Designing an antibody Fv against an ASCH domain-containing protein

This site on an ASCH domain-containing protein from Caulobacteraceae mixes leucines and tryptophans with arginines and acidic residues, spread over helices and loops. A binder has to cover the greasy parts without burying the neighbouring charges unpaired. All structures and outcomes here come from computation, and none reflects a measured affinity.

Target sequence: MVAYSFKPSFIPAIDAGTKRQTIRLPRKRHARAGEALQFFTGPRMKPVRIGAAVCVAAREVRLDFRAATVTIEDAMMIDELEDLNAFAIRDGFLPPEHLRATLWPWEYMSRWWLQTHPDHLLFTGVLIDWEETFVPAAREIAA

Starting Fv: VH: QVQLQQWGAGLLKPSETLSLTCGVYGESISDYYWSWVRQPPGKRLEWIGEIYRSGRTDYHPSLKSRVTISLDMSKNQFSLNLTSVTAADTAVYFCAREFGFGFHSLDPWGQGTLVTVSS VL: DIQMTQSPSFVSASVGDRVTITCRASQGKVRRLAWYQQKPGKAPKLVIYAINNLHSGVPSRFSGSGSGTEFTLTISSLQPEDFATYYCQHNHSDYSFGQGTKLEIK

Predicted structure:
Amino acid sequence: MVAYSFKPSFIPAIDAGTKRQTIRLPRKRHARAGEALQFFTGPRMKPVRIGAAVCVAAREVRLDFRAATVTIEDAMMIDELEDLNAFAIRDGFLPPEHLRATLWPWEYMSRWWLQTHPDHLLFTGVLIDWEETFVPAAREIAA
Amino acid sequence: QVQLQQWGAGLLKPSETLSLTCGVYGESISDYYWSWVRQPPGKRLEWIGEIYRSGRTDYHPSLKSRVTISLDMSKNQFSLNLTSVTAADTAVYFCAREFGFGFHSLDPWGQGTLVTVSS
Amino acid sequence: DIQMTQSPSFVSASVGDRVTITCRASQGKVRRLAWYQQKPGKAPKLVIYAINNLHSGVPSRFSGSGSGTEFTLTISSLQPEDFATYYCQHNHSDYSFGQGTKLEIK
Repeated sequence: MVAYSFKPSFIPAIDAGTKRQTIRLPRKRHARAGEALQFFTGPRMKPVRIGAAVCVAAREVRLDFRAATVTIEDAMMIDELEDLNAFAIRDGFLPPEHLRATLWPWEYMSRWWLQTHPDHLLFTGVLIDWEETFVPAAREIAA
Repeated sequence: QVQLQQWGAGLLKPSETLSLTCGVYGESISDYYWSWVRQPPGKRLEWIGEIYRSGRTDYHPSLKSRVTISLDMSKNQFSLNLTSVTAADTAVYFCAREFGFGFHSLDPWGQGTLVTVSS
Repeated sequence: DIQMTQSPSFVSASVGDRVTITCRASQGKVRRLAWYQQKPGKAPKLVIYAINNLHSGVPSRFSGSGSGTEFTLTISSLQPEDFATYYCQHNHSDYSFGQGTKLEIK
């Protein structure tokens, strides 16, 4: 069982099933295929449980924001606009409705990423994929 | 809407340094890549280089030894320096924003500055 | 280095005509290509990005297509304001431009 924390801004997309993956820094242990995932938000001392999922895959990923490419396992390269936008949406980067006419999902992801990691035009990490396995936790708002 | 306005000296002597500045209005310079492009009279467009908010640059190999692109975050501006100019550097110089973040499609462009290097 | 060659160099056509401009890369698979319109004394304007995506505010009579080394810009029904020089640009390595195609209206 592996826990992952998310910013509150991602909760709507996780709940809607449009966010189906997360990208994390390399560490000693990430989830493996078949493992249970527990999702949290809020401060480390007072985490709030969002729900649970099952890891479908955990793969090495490379993001290149200068070249606009995503490479998975050094074998699959995503570099077409439609595919980059789909990748960004799966990571939770569907722009707000009022921006969709003028802001690609890939651009939205790129700006957010580089605001969060200012000098990381090239990023190597782990892509954790849960697809449609997310089940929301019981929350204070019943029905 | 983003608007780009550019300025700098338009008449140079051989061996001088070309220096142009582009002001960005309506958006933060830190949100995009920014490029310089030139067009010699009657010739095709020629990409010079680009810069990102981290200060990271990439230059066309034929110009790399003479070109410097810089940012001024406090003024929301970026600049082009091209040293040791010759008549071959006579062109209209444009600044531009990179549209599509990493796709290097250019929109919008500055108004252009004709730089003439006397023979 | 990828060289971009446009054809034809000139097009003379009437209002209402369908016009096709071709851009050919010297090598490789070009997956990102832009088209620009430039009128005399003006900065270029982006028309098409990423091969076939119409830029915002560009009339729907413009379209882009192609793959590999051959790409086209099509104007389905030529208008007087379409008189300009058109440039393609690949967006992979040195970002080189084609030599241009001048579109003249009869």

Numbering runs sequentially along each chain and follows no antibody scheme. Binder residues carry VH or VL, and all others belong to the target. Each variant is made from, and compared with, the best design so far.

The first variant combines VH Tyr52 to Ala with VH Gly102 to Val. The tyrosine, in CDR-H2, rests on Leu114, and the glycine, in CDR-H3, skims the target from Phe65 to Ala68. With these substitutions, predicted binding weakens greatly, and the starting design stays. No reliable pose emerges, so lost hydrophobic contact and crowding at the glycine both remain possible causes.

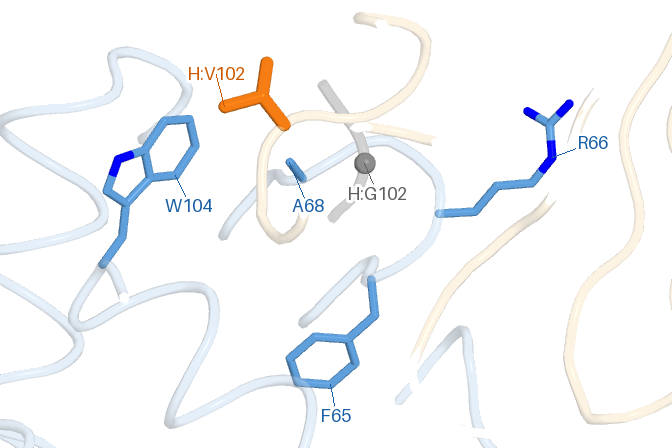
VH Gly102 to Val, laid onto the earlier pose near target Phe65, Arg66, Ala68 and Trp104, with the old residue gray, the new one orange and the target's residues blue. Here and below, any dashes link polar atoms that lie close in one sampled model; the text follows the consensus of the predictions, so the two can differ.

In CDR-L1, VL Arg31 to Lys comes with VL Arg32 to Lys. The first arginine lies against Asp79 and Glu80 and forms a salt bridge to Asp79, while the second hydrogen-bonds to the backbone of Ala67, Ala68 and Asp79. Taken as a pair, the substitutions are predicted to favor binding, and both are carried forward. The salt bridge from VL Lys31 now goes to Glu80, and VL Lys32 keeps the backbone bonds, although VH Gly100 loses its bond to Glu107. Lysine may fit this acidic edge better by offering the same charge on a smaller end group, but neither substitution can be credited alone.

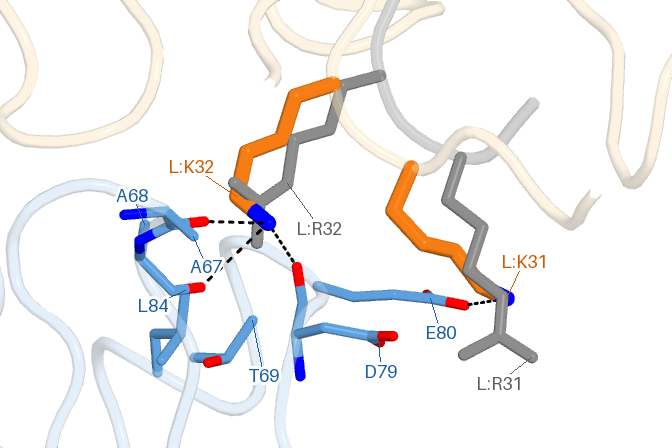
VL Arg31 to Lys and VL Arg32 to Lys beside target Ala67, Ala68, Asp79 and Glu80.

The next variant pairs VH Arg53 to Tyr, in CDR-H2, with VL Asn53 to Leu, in CDR-L2. In the best design so far, the arginine only grazes Arg111 and Gln115, and the asparagine just reaches Leu81. Predicted affinity for this variant goes down sharply, and it is dropped. The Fv cannot be placed with confidence, so contacts do not explain the loss.

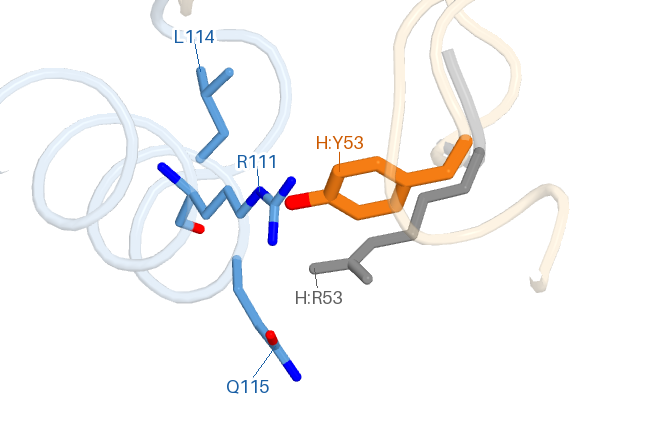
VH Arg53 to Tyr, laid onto the earlier pose near target Arg111, Leu114 and Gln115.

VH Gly102 to Ser adds a small polar side chain where the glycine brushes Phe65 through Ala68. The expectation from modelling is that this weakens binding, so glycine stays. The pose is uncertain, but a penalty for so small an addition suggests that the loop needs either the close approach or the backbone freedom that glycine allows.

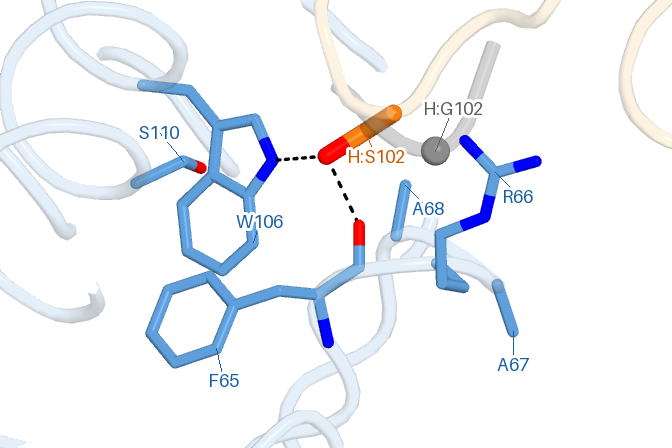
VH Gly102 to Ser with target Phe65 through Ala68, Trp106 and Ser110.

VH Phe101 to Ile changes the adjacent CDR-H3 residue, which lies along the target helix at Glu107, Ser110, Arg111 and Leu114 and hydrogen-bonds through its backbone to Trp106. On balance, predicted binding is about the same, and phenylalanine is retained. Isoleucine still meets Glu107, Ser110 and Leu114 but lacks the Arg111 contact and the hydrogen bond. Hydrophobic cover of the helix probably matters more here than an aromatic ring.

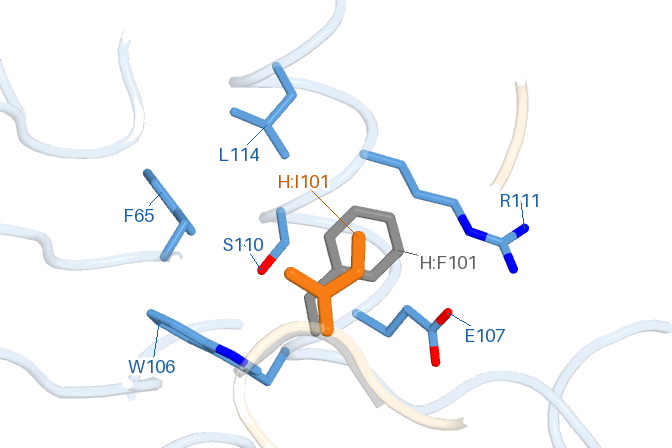
VH Phe101 to Ile against target Trp106, Glu107, Ser110, Arg111 and Leu114.

Another variant joins VH Asp58 to Glu with VH Gly102 to Val. The CDR-H2 aspartate forms a salt bridge with Arg66, in the same target stretch that the glycine skims. The computed change in binding is a large decrease, and neither substitution is kept. There is no dependable pose to inspect. Glutamate preserves the charge, which makes valine the likelier cause, though the longer acid is not tested separately.

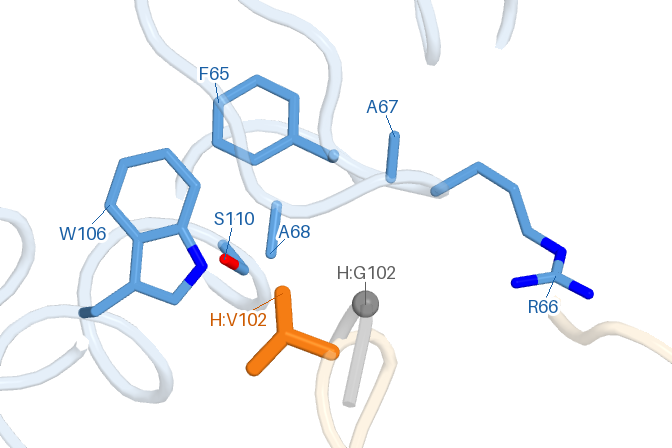
VH Gly102 to Val with target Phe65 through Ala68, Trp106 and Ser110.

VH Tyr33 to Phe, in CDR-H1, is tried with VH Arg56 to Ile, in CDR-H2. The tyrosine makes only glancing contact with Leu114 and Leu121, and the arginine leans on Leu121. With this pair, modelled binding improves, and the variant becomes the best design so far. VH Phe33 settles against Leu114, and VH Ile56 covers Pro118 and Leu121. Elsewhere, VH Gly100 regains its bond to Glu107, and VL Asn91 and VL Ser93 gain hydrogen bonds to Ala67 and Arg66 respectively, while VH Glu50 loses its salt bridge to Arg66. Shedding a hydroxyl and a charge plausibly suits this nonpolar patch, though the share of each is unknown.

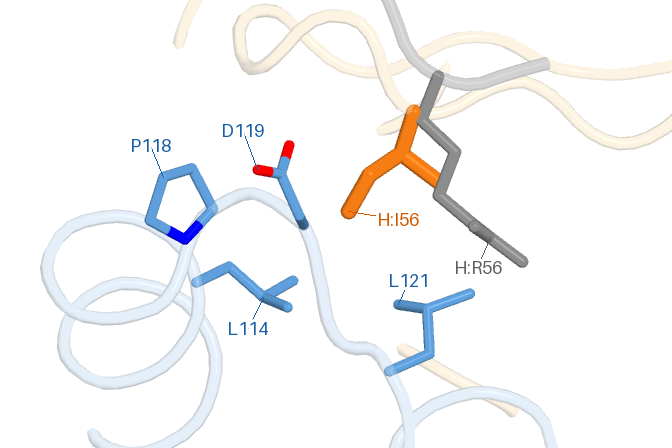
VH Arg56 to Ile near target Leu114, Pro118, Asp119 and Leu121.

Next come VH Tyr32 to Gly and VH Gly100 to Pro. The CDR-H1 tyrosine lightly touches Arg111, and the backbone of the CDR-H3 glycine hydrogen-bonds to Glu107. Taken together, they appear to disfavor binding in the model and are set aside. Proline contacts Trp104 and Glu107 but has no amide hydrogen to donate. VH Phe99 also leaves Trp104, VH Asp31 loses its backbone bond to Arg111, and VH Phe33 shifts from Leu114 to Arg66 and Leu121. Stiffening one loop while loosening another may disturb both.

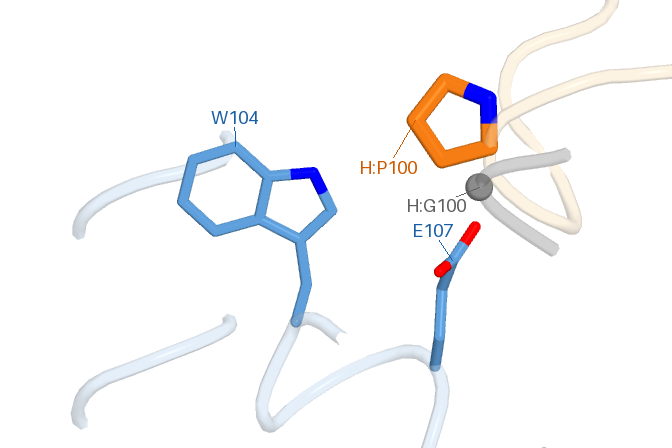
VH Gly100 to Pro beside target Trp104 and Glu107.

Within CDR-H3, VH Gly100 to Asp is combined with VH Phe103 to Met. The glycine bonds to Glu107, and the phenylalanine nestles among Ala68, Leu81, Leu84 and Trp104. Predicted affinity falls steeply, and the best design so far is unchanged. With no trustworthy pose, the reasons are conjecture: aspartate could repel Glu107, and flexible methionine could fill the hydrophobic patch less well than a ring.

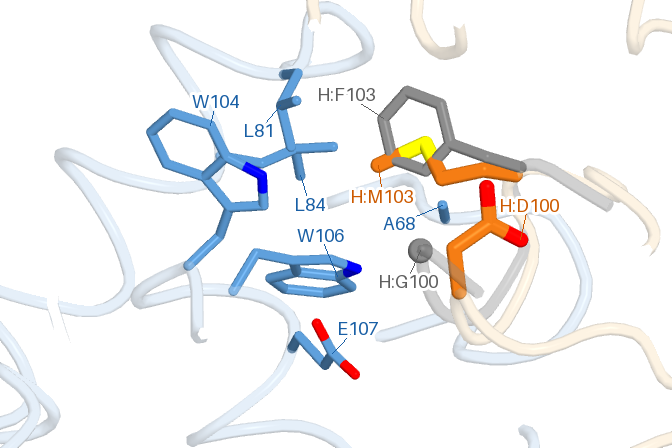
VH Gly100 to Asp and VH Phe103 to Met among target Ala68, Leu81, Leu84, Trp104 and Glu107.

VH Tyr32 to Trp with VH Gly102 to Pro replaces two residues that make faint contact, the first with Arg111 and the second with Phe65 through Ala68. The pair is expected to weaken binding severely and is not adopted. Modelling finds no convincing placement. Proline may forbid a backbone shape that glycine adopts, although the bulkier tryptophan could contribute.

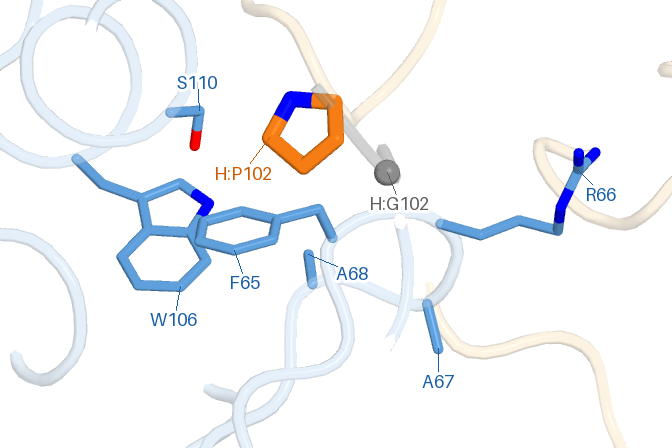
VH Gly102 to Pro with target Phe65 through Ala68, Trp106 and Ser110.

VH Gly102 to Met, alone, puts a long, flexible side chain where the glycine skirts Phe65 through Ala68. The net result is much poorer predicted binding, and glycine is kept. The pose is again unresolved, but this variant shows that a substitution here can produce a large computed loss by itself.

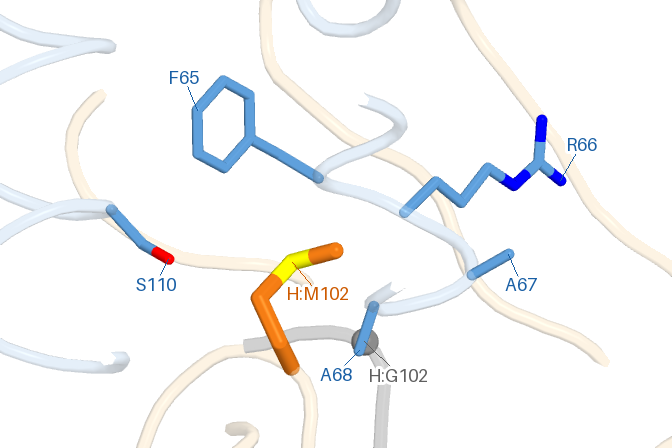
VH Gly102 to Met near target Phe65 through Ala68 and Ser110.

VH Ile56 to Ser exchanges the side chain covering Pro118 and Leu121 for a small polar one. The calculation registers essentially no change in binding, and isoleucine stays. Serine hydrogen-bonds to Arg66 and VH Tyr32 engages Arg111, while VH Asp58 loses its salt bridge, VH Asp31 loses its bond to Arg111, and VH Phe33 moves from Leu114 to Arg66. The gains and losses seem to cancel, so this position apparently need not be hydrophobic.

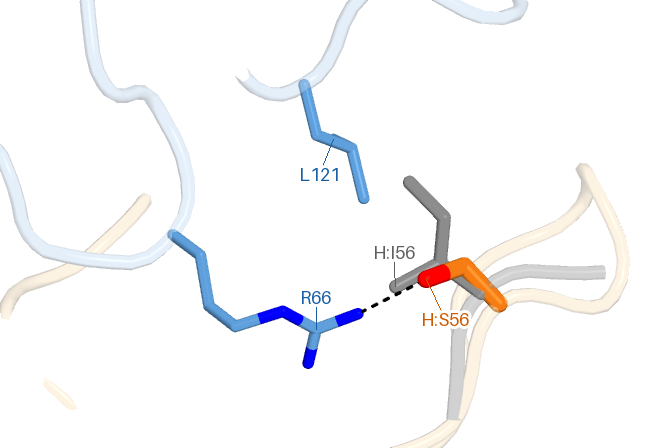
VH Ile56 to Ser, with the old binder laid onto the new pose, beside target Arg66 and Leu121.

VH Gly102 to Tyr brings an aromatic ring to the position bordering Phe65 through Ala68. With tyrosine, predicted binding weakens, and the variant is discarded. The ring does find a place against Ala68, Leu81 and Leu84, with a hydrogen bond to the Asp79 backbone, and VH Glu50 recovers its salt bridge. However, VH Phe99 loses Trp104, and VH Gly100 and VH Asp31 lose their backbone bonds. Accommodating the side chain probably costs more than the new contacts return.

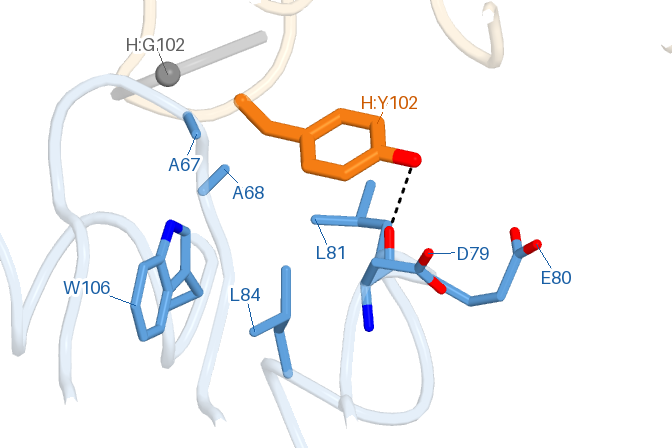
VH Gly102 to Tyr among target Ala68, Asp79, Leu81 and Leu84.

VH Gly100 to Ala and VH Gly102 to Leu replace the glycine bonded to Glu107 and the one alongside Phe65 through Ala68. In combination, they appear to disfavor modelled binding strongly, and neither is carried forward. No pose is firm enough to interpret. The other results at VH position 102 point to the leucine, but the effect of the alanine cannot be separated.

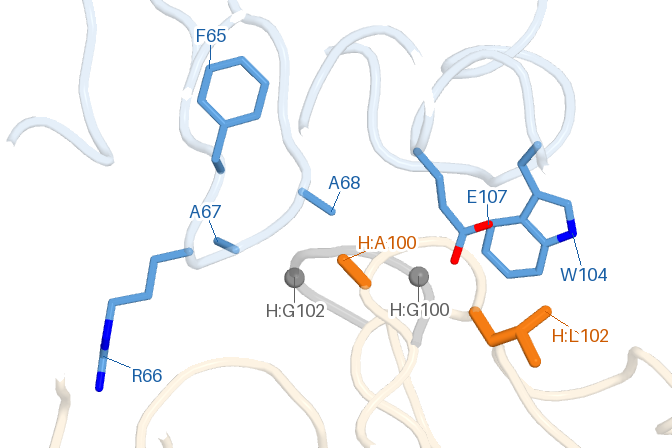
VH Gly100 to Ala and VH Gly102 to Leu, laid onto the earlier pose near target Phe65 through Ala68, Trp104 and Glu107.

VH Gly100 to Leu adds a branched hydrophobic side chain to a residue whose contact is its backbone bond to Glu107. Predicted affinity for this variant goes up, and the substitution is kept. Leucine gives up that bond and lies against Leu81 and Trp104, while VH Phe99 leaves Trp104. VH Tyr32 gains a hydrogen bond to Arg111, VH Phe33 moves from Leu114 to Leu121, and VH Glu50 takes over the Arg66 salt bridge from VH Asp58. The likely benefit is burial of nonpolar surface without the backbone constraint of proline or the charge of aspartate.

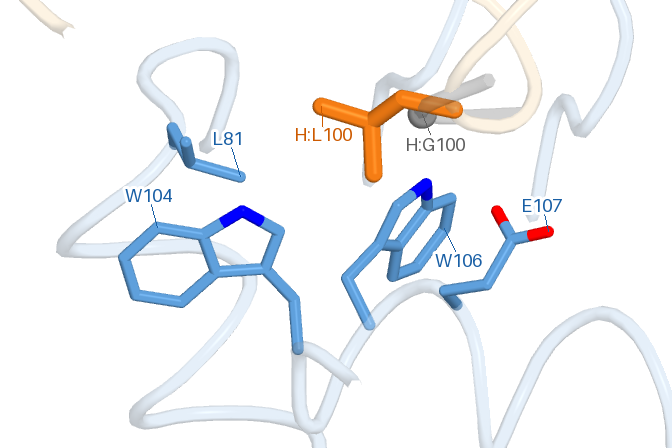
VH Gly100 to Leu with target Leu81, Trp104, Trp106 and Glu107.

That variant is the best design overall, carrying VH Tyr33 to Phe, VH Arg56 to Ile, VH Gly100 to Leu, VL Arg31 to Lys and VL Arg32 to Lys. Its predicted binding is far better than that of the starting Fv, with moderate confidence in the modelled interface.

Final Fv: VH: QVQLQQWGAGLLKPSETLSLTCGVYGESISDYFWSWVRQPPGKRLEWIGEIYRSGITDYHPSLKSRVTISLDMSKNQFSLNLTSVTAADTAVYFCAREFLFGFHSLDPWGQGTLVTVSS VL: DIQMTQSPSFVSASVGDRVTITCRASQGKVKKLAWYQQKPGKAPKLVIYAINNLHSGVPSRFSGSGSGTEFTLTISSLQPEDFATYYCQHNHSDYSFGQGTKLEIK

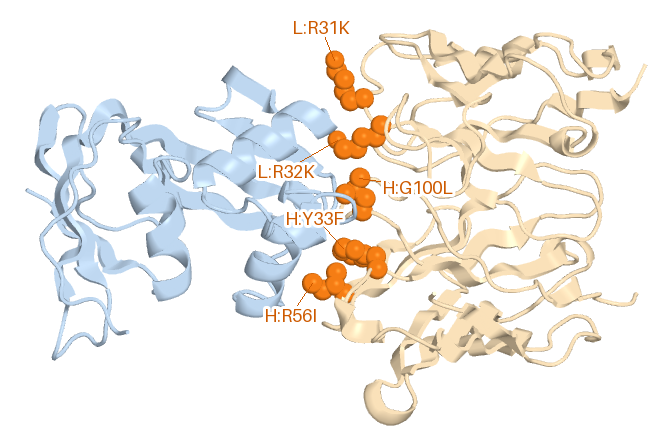
The whole final complex, with the target pale blue, the binder pale orange and the side chains that differ from the start as orange spheres.

Against this target, the predictions favor a hydrophobic CDR-H3, with VH Leu100 on Leu81 and Trp104, VH Phe103 on Ala68, Leu81 and Leu84, and phenylalanine or isoleucine at VH position 101 along the helix. VH Phe33, VH Tyr52 and VH Ile56 cover the Leu114 and Leu121 patch, though serine does about as well at VH position 56. Polar groups surround this core: VL Lys31 pairs with Glu80, VL Lys32 and VH Arg53 bond to target backbone, VH Glu50 meets Arg66, and VH Tyr32 meets Arg111.

The clearest thing to avoid is a side chain at VH position 102, where every variant lacking glycine is predicted to bind worse, whether the replacement is small or large. Proline or aspartate at VH position 100, and replacement of VH Tyr32, VH Tyr52, VH Arg53 or VH Phe103, also deserve caution, although that evidence comes only from paired substitutions.